# An antibody Fv against ferrous iron transport protein A

The target is ferrous iron transport protein A from Actinomycetes: MAAMTDTSHSDPAAPADRQATEHILGRSLNQTWPAGALPPGTRVTVVPDMNGNGGWQVEFPGTIDAMGAPEPNEHAQALTDELKYWVAFDEPQYDTAGEGPYRKAQIWGRYLKPAGES

The starting Fv, numbered sequentially along VH and VL: VH: QVQLQESGPGLVKPSETLSLTCTVSGGSVRNHHWSWIRQPPGKGLEWIGYINFLEETNYNPSLKSRVTISVDTAKNQFSLNLNSVTAADTAVYYCARGKIEDEDDEPFLIQGDVWGQGTPVTVSS VL: DIVMTQSPLSLPVTPGEPASMSCRSSQSLVLSEDRTALDWYLQKPGQSPQLLIYLASRRASGVSDRFSGSGSGTNFTLKISRVEAEDVGVYYCMQSLQTPHTFGPGTKVDIK

Co-folded model of the target and the binder:
Amino acid sequence: MAAMTDTSHSDPAAPADRQATEHILGRSLNQTWPAGALPPGTRVTVVPDMNGNGGWQVEFPGTIDAMGAPEPNEHAQALTDELKYWVAFDEPQYDTAGEGPYRKAQIWGRYLKPAGES
Amino acid sequence: QVQLQESGPGLVKPSETLSLTCTVSGGSVRNHHWSWIRQPPGKGLEWIGYINFLEETNYNPSLKSRVTISVDTAKNQFSLNLNSVTAADTAVYYCARGKIEDEDDEPFLIQGDVWGQGTPVTVSS
Amino acid sequence: DIVMTQSPLSLPVTPGEPASMSCRSSQSLVLSEDRTALDWYLQKPGQSPQLLIYLASRRASGVSDRFSGSGSGTNFTLKISRVEAEDVGVYYCMQSLQTPHTFGPGTKVDIK
């Protein structure tokens, strides 16, 4: 029984998945959610890059994951104030290089459409 | 079948920068972990550091002030720069992959599942 | 830093017979319930290291079932059920629980 208010959209495996991911990354994941960011539990569609330069070939559904808060995208090609979100995929996905399957990934904000915005 | 190959000069002068490149074939450098390890003559293995799939680095504290690991996705390579070398940096340098696998919705690393053949570097005037 | 030790440092073997070597860490290497961050590598003469065992007990792809790893916490064992001439080399354990990753000093396996 948790001593704190439960967030209803949290993945039940989030503590184990977070621990494993933090070990893989070699750092902790920030849990402070930026103002204005998509909240955890938000349904999204991951969309491929319009120029074919991204890692995904087709659209697929997922959910903003509570494993870690979104982080600033500091890549040289990032959009202004762009965030990168951890997204849990509804089904495992393979990237354009054939690597996978992936069940979660960090996705640039430009490639996310909240559900109902097809 | 992923293969790794180190390249770079075999002789570096003291106080200069050692620069090595690892070329990845049969896979993408954008995925997984990528590590550098070295072995001085007749001695054991020393971990230098890695770069993860988010291009974030972790370095051995004994080397942290002098080492930089980076990735070039266009060339499918990752690189090692070690500044201000001395004779103590003479070693065979290896690049290696840490493969990220997923089992039961929990990811894990298989460290050193692929290694390069190693490149000897001598630091001498 | 997590200190890794191995024994014996030199292990003469006879082909066809079993062999065993140990690795000890200065602190527990347990990551989670069934995951322990301890790997074994073989470095054959003149070659780069190759992975034998990961997560303490799992055989890497292509590795003979003559090799097995066991142990938990701080004490680990690598066994070869039937030594072959191609098994000569230096066997290293390595921890990846935390950075810096650290190797043991190696067990040198030679034919008697």

Every structure and binding effect described here is computed, and none is measured.

## CDR-H3 and the edge of CDR-H2

Round 1 tries VH P107Y in CDR-H3, and the design scores level with the starting Fv. The proline rests against A20 and I24 in a target helix, whereas the tyrosine lies against target D17 and R103. VH L54 also picks up target W86. The ring seems to trade one patch for another of similar worth, and the start remains the incumbent.

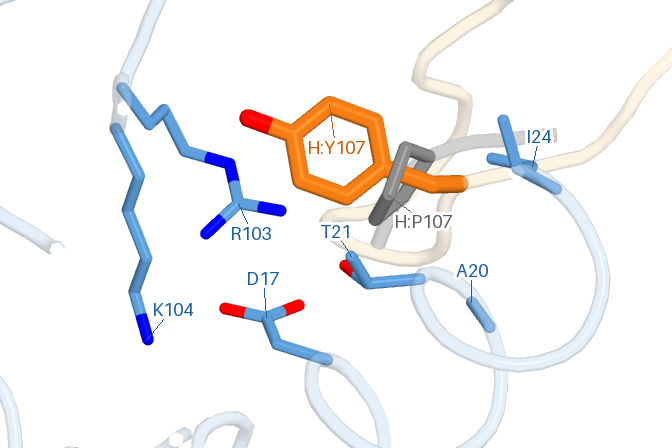
VH P107Y, with the old side chain in gray, the new one in orange, and target residues including D17, A20, I24 and R103 in blue. Only one of the repeated predictions is pictured each time, with dashes for its possible hydrogen bonds; the description keeps to bonds found in a majority of the models.

Round 2 combines VH D102Y with VH P107I, which is computed to be unfavorable. VH D102 forms a salt bridge with target R103; the tyrosine gives that up to lie against the target's own Y102. The isoleucine keeps target I24 but not A20, and VH L109 slips off I24. The lost charge pair is a plausible cost, though the two replacements cannot be separated here.

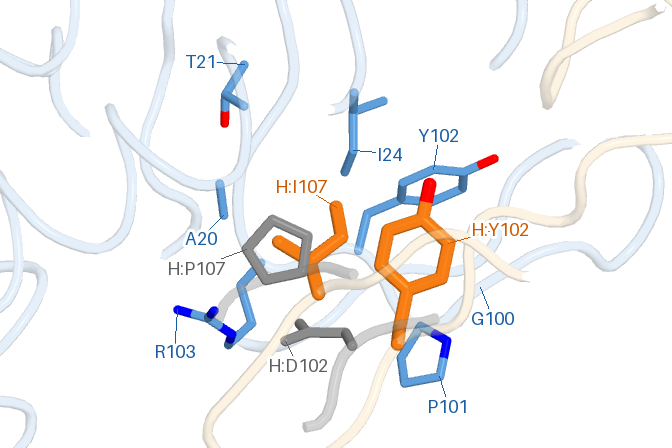
VH D102Y and P107I near target A20, I24, Y102 and R103.

In round 3, VH E56Y and VH E106Y together score far below the incumbent. VH E56, in CDR-H2, pairs with target R27 despite the nearby negative charge of target E71, while VH E106 only grazes target A16 and A20. The new complex cannot be modelled reliably, so there are no contacts to interpret. Removing the salt bridge may be part of the trouble.

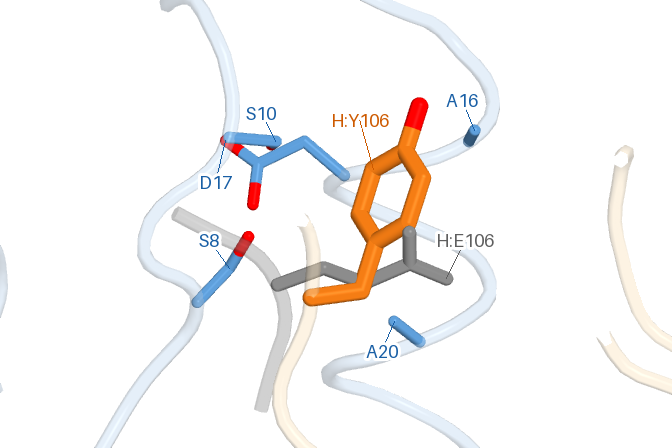
VH E106Y with target A16, D17 and A20.

## Around the target helix

Round 4 makes a single replacement in CDR-L1, VL A37F, and it is computed to be favorable. The alanine has no consistent contact with the target, but phenylalanine reaches target H23, and VL L31 now packs against target Q19. The larger nonpolar side chain probably fills empty space beside the histidine ring. This design becomes the incumbent.

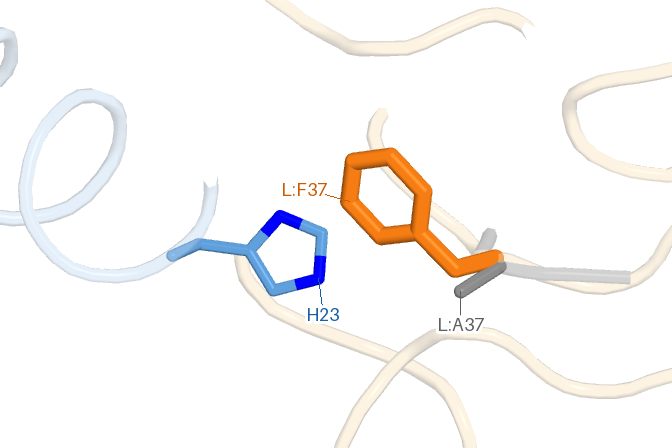
VL A37F beside target H23.

Round 5 pairs VH H33N with VH P107I and scores above the incumbent. In CDR-H1, asparagine preserves the histidine's hydrogen bond to the backbone of target I24 while shedding its packing there. The isoleucine covers target D17 and A20, where proline covered A20 and I24. Nearby, VH N52 packs against target L25, VH N58 bonds to that residue's backbone, and VL S32 bonds to target Q19.

A smaller residue at VH 33 may let its neighbors settle closer, but neither replacement is tested alone. Both are carried forward.

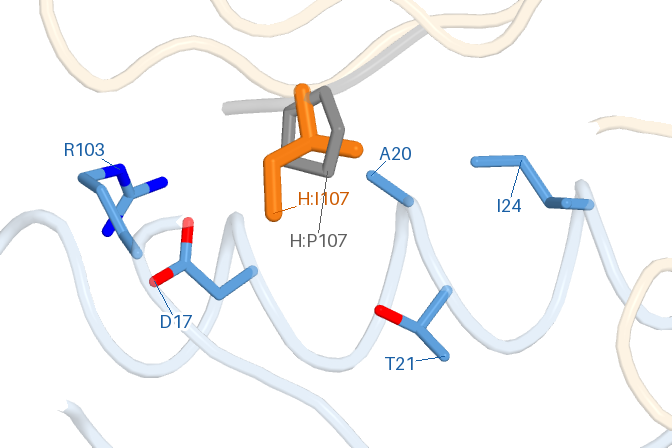
VH P107I among target D17, A20, I24 and R103.

With VH N33Q and VL L31E, round 6 falls below the incumbent. Glutamine still bonds to the target I24 backbone. The leucine, however, packs against target Q19 and H23 and bonds to Q19 through its own backbone, and glutamate retains only the Q19 packing. VH D105 also stops packing against target R103. A charged side chain may be a poor cover for H23, though the longer glutamine could share the blame.

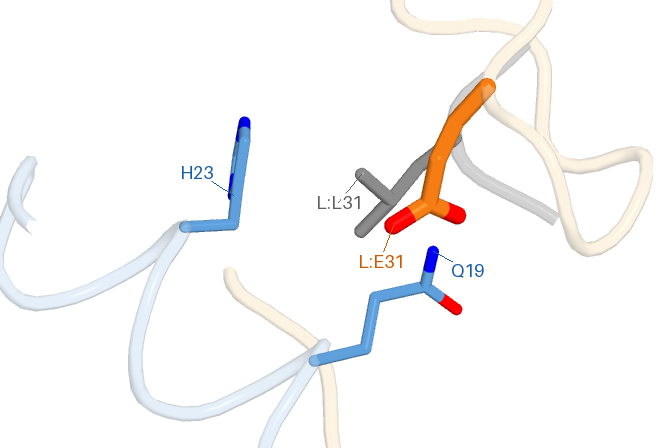
VL L31E next to target Q19 and H23.

Round 7 brings VH Y50H and VH F53Y, both in CDR-H2, and the computed effect is neutral. Either residue at VH 50 merely skims the target. VH F53 sits in a hydrophobic patch of target I24, L25 and W86, and tyrosine holds on to I24 and L25 but loses W86. VH I107 shifts from target D17 to I24, VH L109 moves from I24 to H23, and VL S32 lets go of Q19. The changes appear to balance, and the incumbent stays.

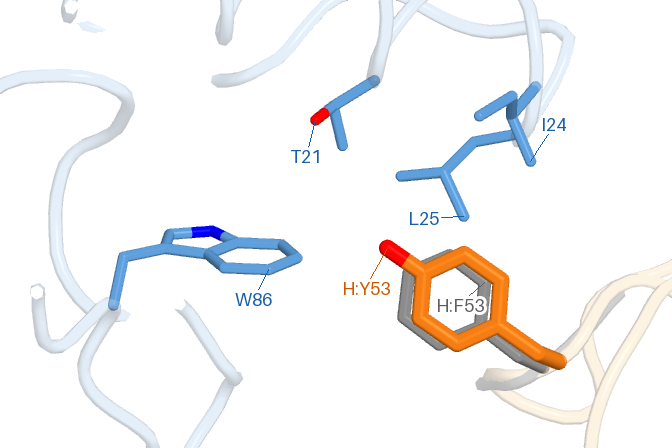
VH F53Y with target I24, L25 and W86.

Round 8, VL F37I, ties with the incumbent. Isoleucine packs against target H23 as phenylalanine does, which suggests that nonpolar bulk matters more here than an aromatic ring. VH Y50 gains hydrogen bonds to the backbone of target I24 and G26, with no net benefit. Phenylalanine is retained.

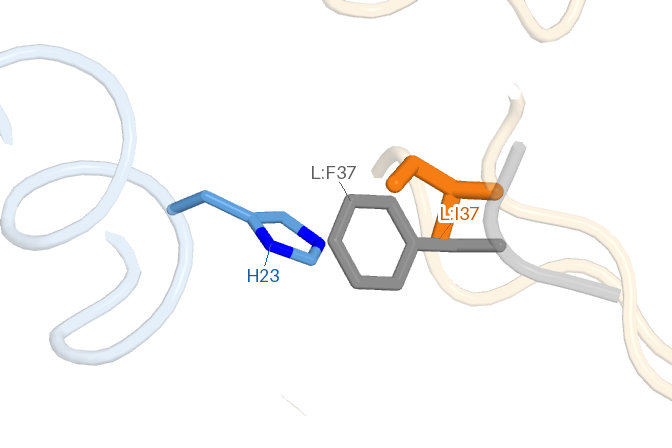
VL F37I beside target H23.

## CDR-H1, CDR-H2 and the target's strands and loops

Round 9 introduces VH N33Y and VH L54Y, and the pair is computed to be strongly unfavorable. VH Y33 packs against target I24 and bonds to the backbone of I24 and L25. VH Y54 keeps the leucine's contacts with target L25, W86 and Q106 and adds a bond to the Q106 backbone. Further links appear, including a salt bridge from VH E56 to target K84.

Yet VH N52 and F53 both lose hold of target L25. The bulky rings may push aside well-placed neighbors, so that the added contacts come with a poorer fit.

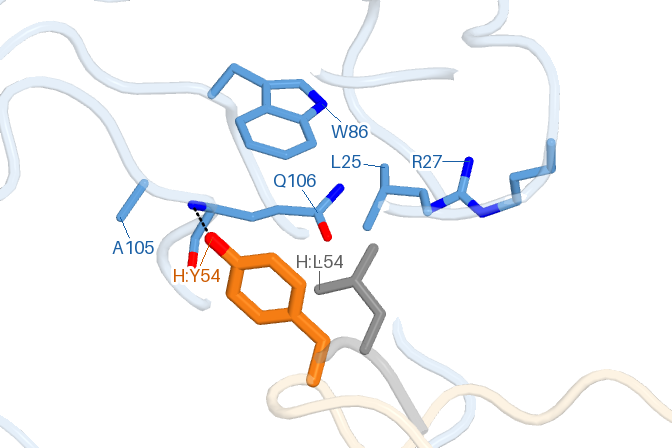
VH L54Y among target L25, R27, W86 and Q106.

In round 10, VH N31E with VH L54N scores below the incumbent. VH N31 hydrogen-bonds to target D95 and Y102 and packs against E99. Glutamate keeps the Y102 bond but sets a negative charge next to D95. Asparagine at VH 54 still touches target L25 and bonds to Q106, but leaves W86. Charge repulsion and weaker hydrophobic cover are both likely costs, and a new bond from VH R30 to the target N53 backbone does not make up the difference.

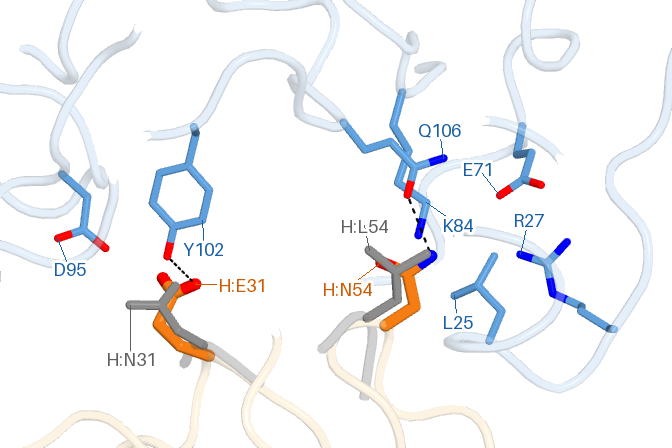
VH N31E and L54N with target L25, D95, Y102 and Q106.

The replacements of round 11, VH S28R and VH E106Q, make no clear computed difference. VH 28, in CDR-H1, bonds to target E99 through its backbone as either serine or arginine. The arginine adds packing against target A97 and E99 but forms no salt bridge, and VH N31 loses its E99 packing. VH 106 only brushes target R103 with or without its charge. Neither replacement is kept.

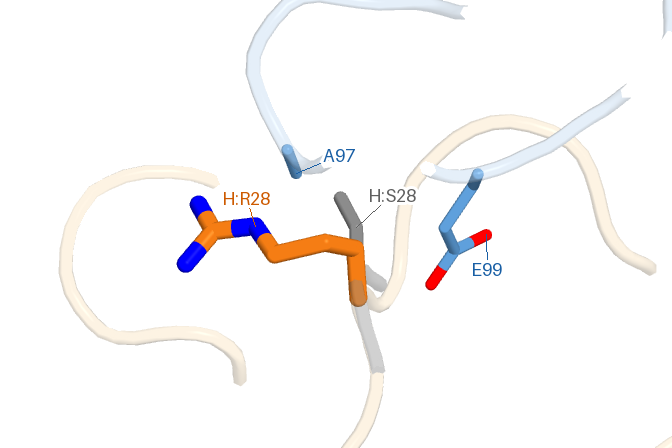
VH S28R near target A97 and E99.

Round 12 tests VH S28R alone, and it too scores level with the incumbent. This time the arginine touches only target A97, and the backbone bond to E99 is gone, along with the VH N31 packing there. A positive charge near an acidic loop seems to offer little unless it actually pairs. Read with round 11, this also suggests that VH E106Q has little effect.

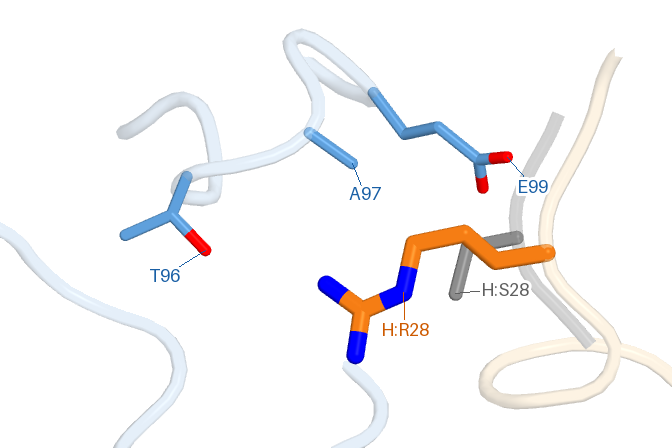
VH S28R with target T96, A97 and E99.

Round 13 joins VH H32K to VH Y50V and is computed to be favorable. The histidine's hydrogen bond to target E99 becomes a lysine salt bridge. Valine withdraws VH 50 from the target stretch H23 to G26, which tyrosine only skims. Contacts also drop away between VH N31 and target E99, VH N58 and L25, and VH L109 and I24. The new charge pair is an appealing explanation, but the valine may contribute too. Both enter the incumbent.

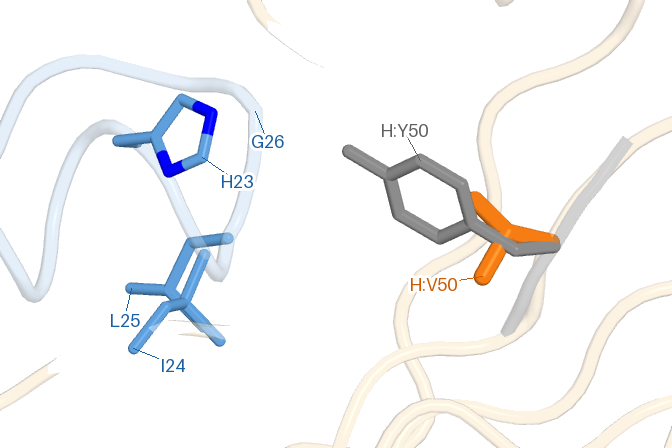
VH Y50V opposite target H23, I24, L25 and G26.

## The sites at target H23 and R103

Round 14, VH E101D with VL F37Y, scores below the incumbent. Neither acid at VH 101 makes a lasting target contact, and tyrosine packs against target H23 just as phenylalanine does. The visible loss is a hydrogen bond from the VL L97 backbone to H23. The added hydroxyl might disturb that site, or the shorter acid might reshape CDR-H3; the contacts do not settle it.

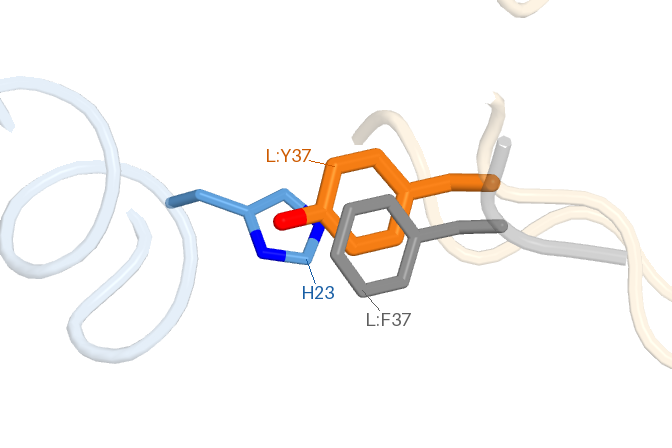
VL F37Y beside target H23.

Round 15 makes VH N33H and VH D102F, and the design lands far below the incumbent. Histidine keeps the bond to the target I24 backbone and packs there again. Phenylalanine abandons target R103 for D6, and VH D105 loses its salt bridge to R103 as well. Hydrogen bonds from VH N52 to target L25 and from VL L31 to Q19 also vanish. As in round 2, removing VH D102 accompanies a setback, although here the histidine may add to it.

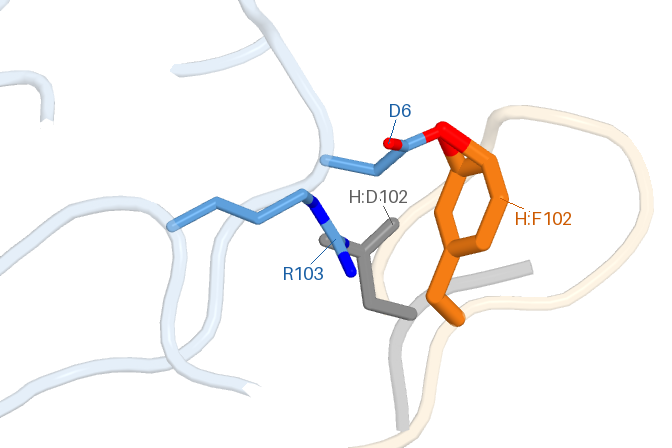
VH D102F with target D6 and R103.

## What the target wants from a binder

The best design comes from round 13 and carries VH H32K, H33N, Y50V and P107I with VL A37F. It scores far above the start, and its interface is predicted with confidence.

Its sequences are: VH: QVQLQESGPGLVKPSETLSLTCTVSGGSVRNKNWSWIRQPPGKGLEWIGVINFLEETNYNPSLKSRVTISVDTAKNQFSLNLNSVTAADTAVYYCARGKIEDEDDEIFLIQGDVWGQGTPVTVSS VL: DIVMTQSPLSLPVTPGEPASMSCRSSQSLVLSEDRTFLDWYLQKPGQSPQLLIYLASRRASGVSDRFSGSGSGTNFTLKISRVEAEDVGVYYCMQSLQTPHTFGPGTKVDIK

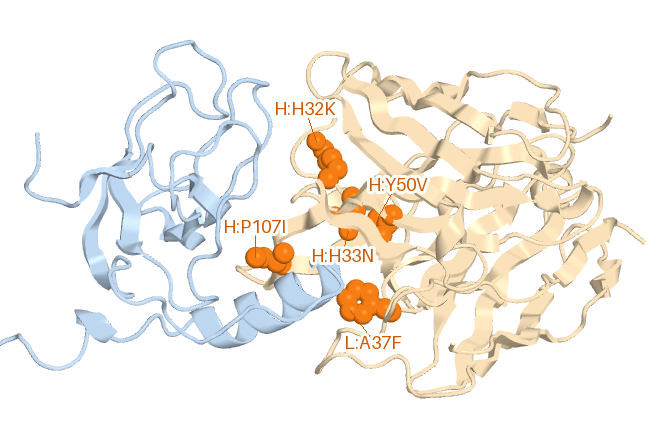
The whole final complex, with the target in pale blue, the binder in pale orange and side chains that differ from the start as orange spheres.

The predictions favor nonpolar cover along the target helix and the neighboring strands. VH F53, L54 and I100 share the patch formed by target I24, L25 and W86, VH I107 meets A20, and VL L31 and F37 pack against H23. Phenylalanine at VL 37 is the only gain traced to a single replacement, and isoleucine does about as well. Hydrogen bonds complete this region: compact asparagines at VH 33 and 52 reach the target backbone, and the backbone of VL S96 and L97 holds target H23.

On the target's loops, the predictions favor directly paired charges: VH K32 with E99, VH D102 and D105 with R103, and VH E56 with R27. Beside target D95, they favor a neutral hydrogen-bonding residue such as VH N31.

The changes to avoid all come from paired replacements, so each is a caution rather than a proven cause. Lower-scoring designs swap the acids at VH 56 or 102 for aromatic rings, enlarge VH N33, put tyrosine or asparagine at VH 54, place glutamate at VH 31 or VL 31, or combine VL F37Y with VH E101D. In these models, extra bulk is most useful where it fills a gap and leaves existing salt bridges and backbone hydrogen bonds in place.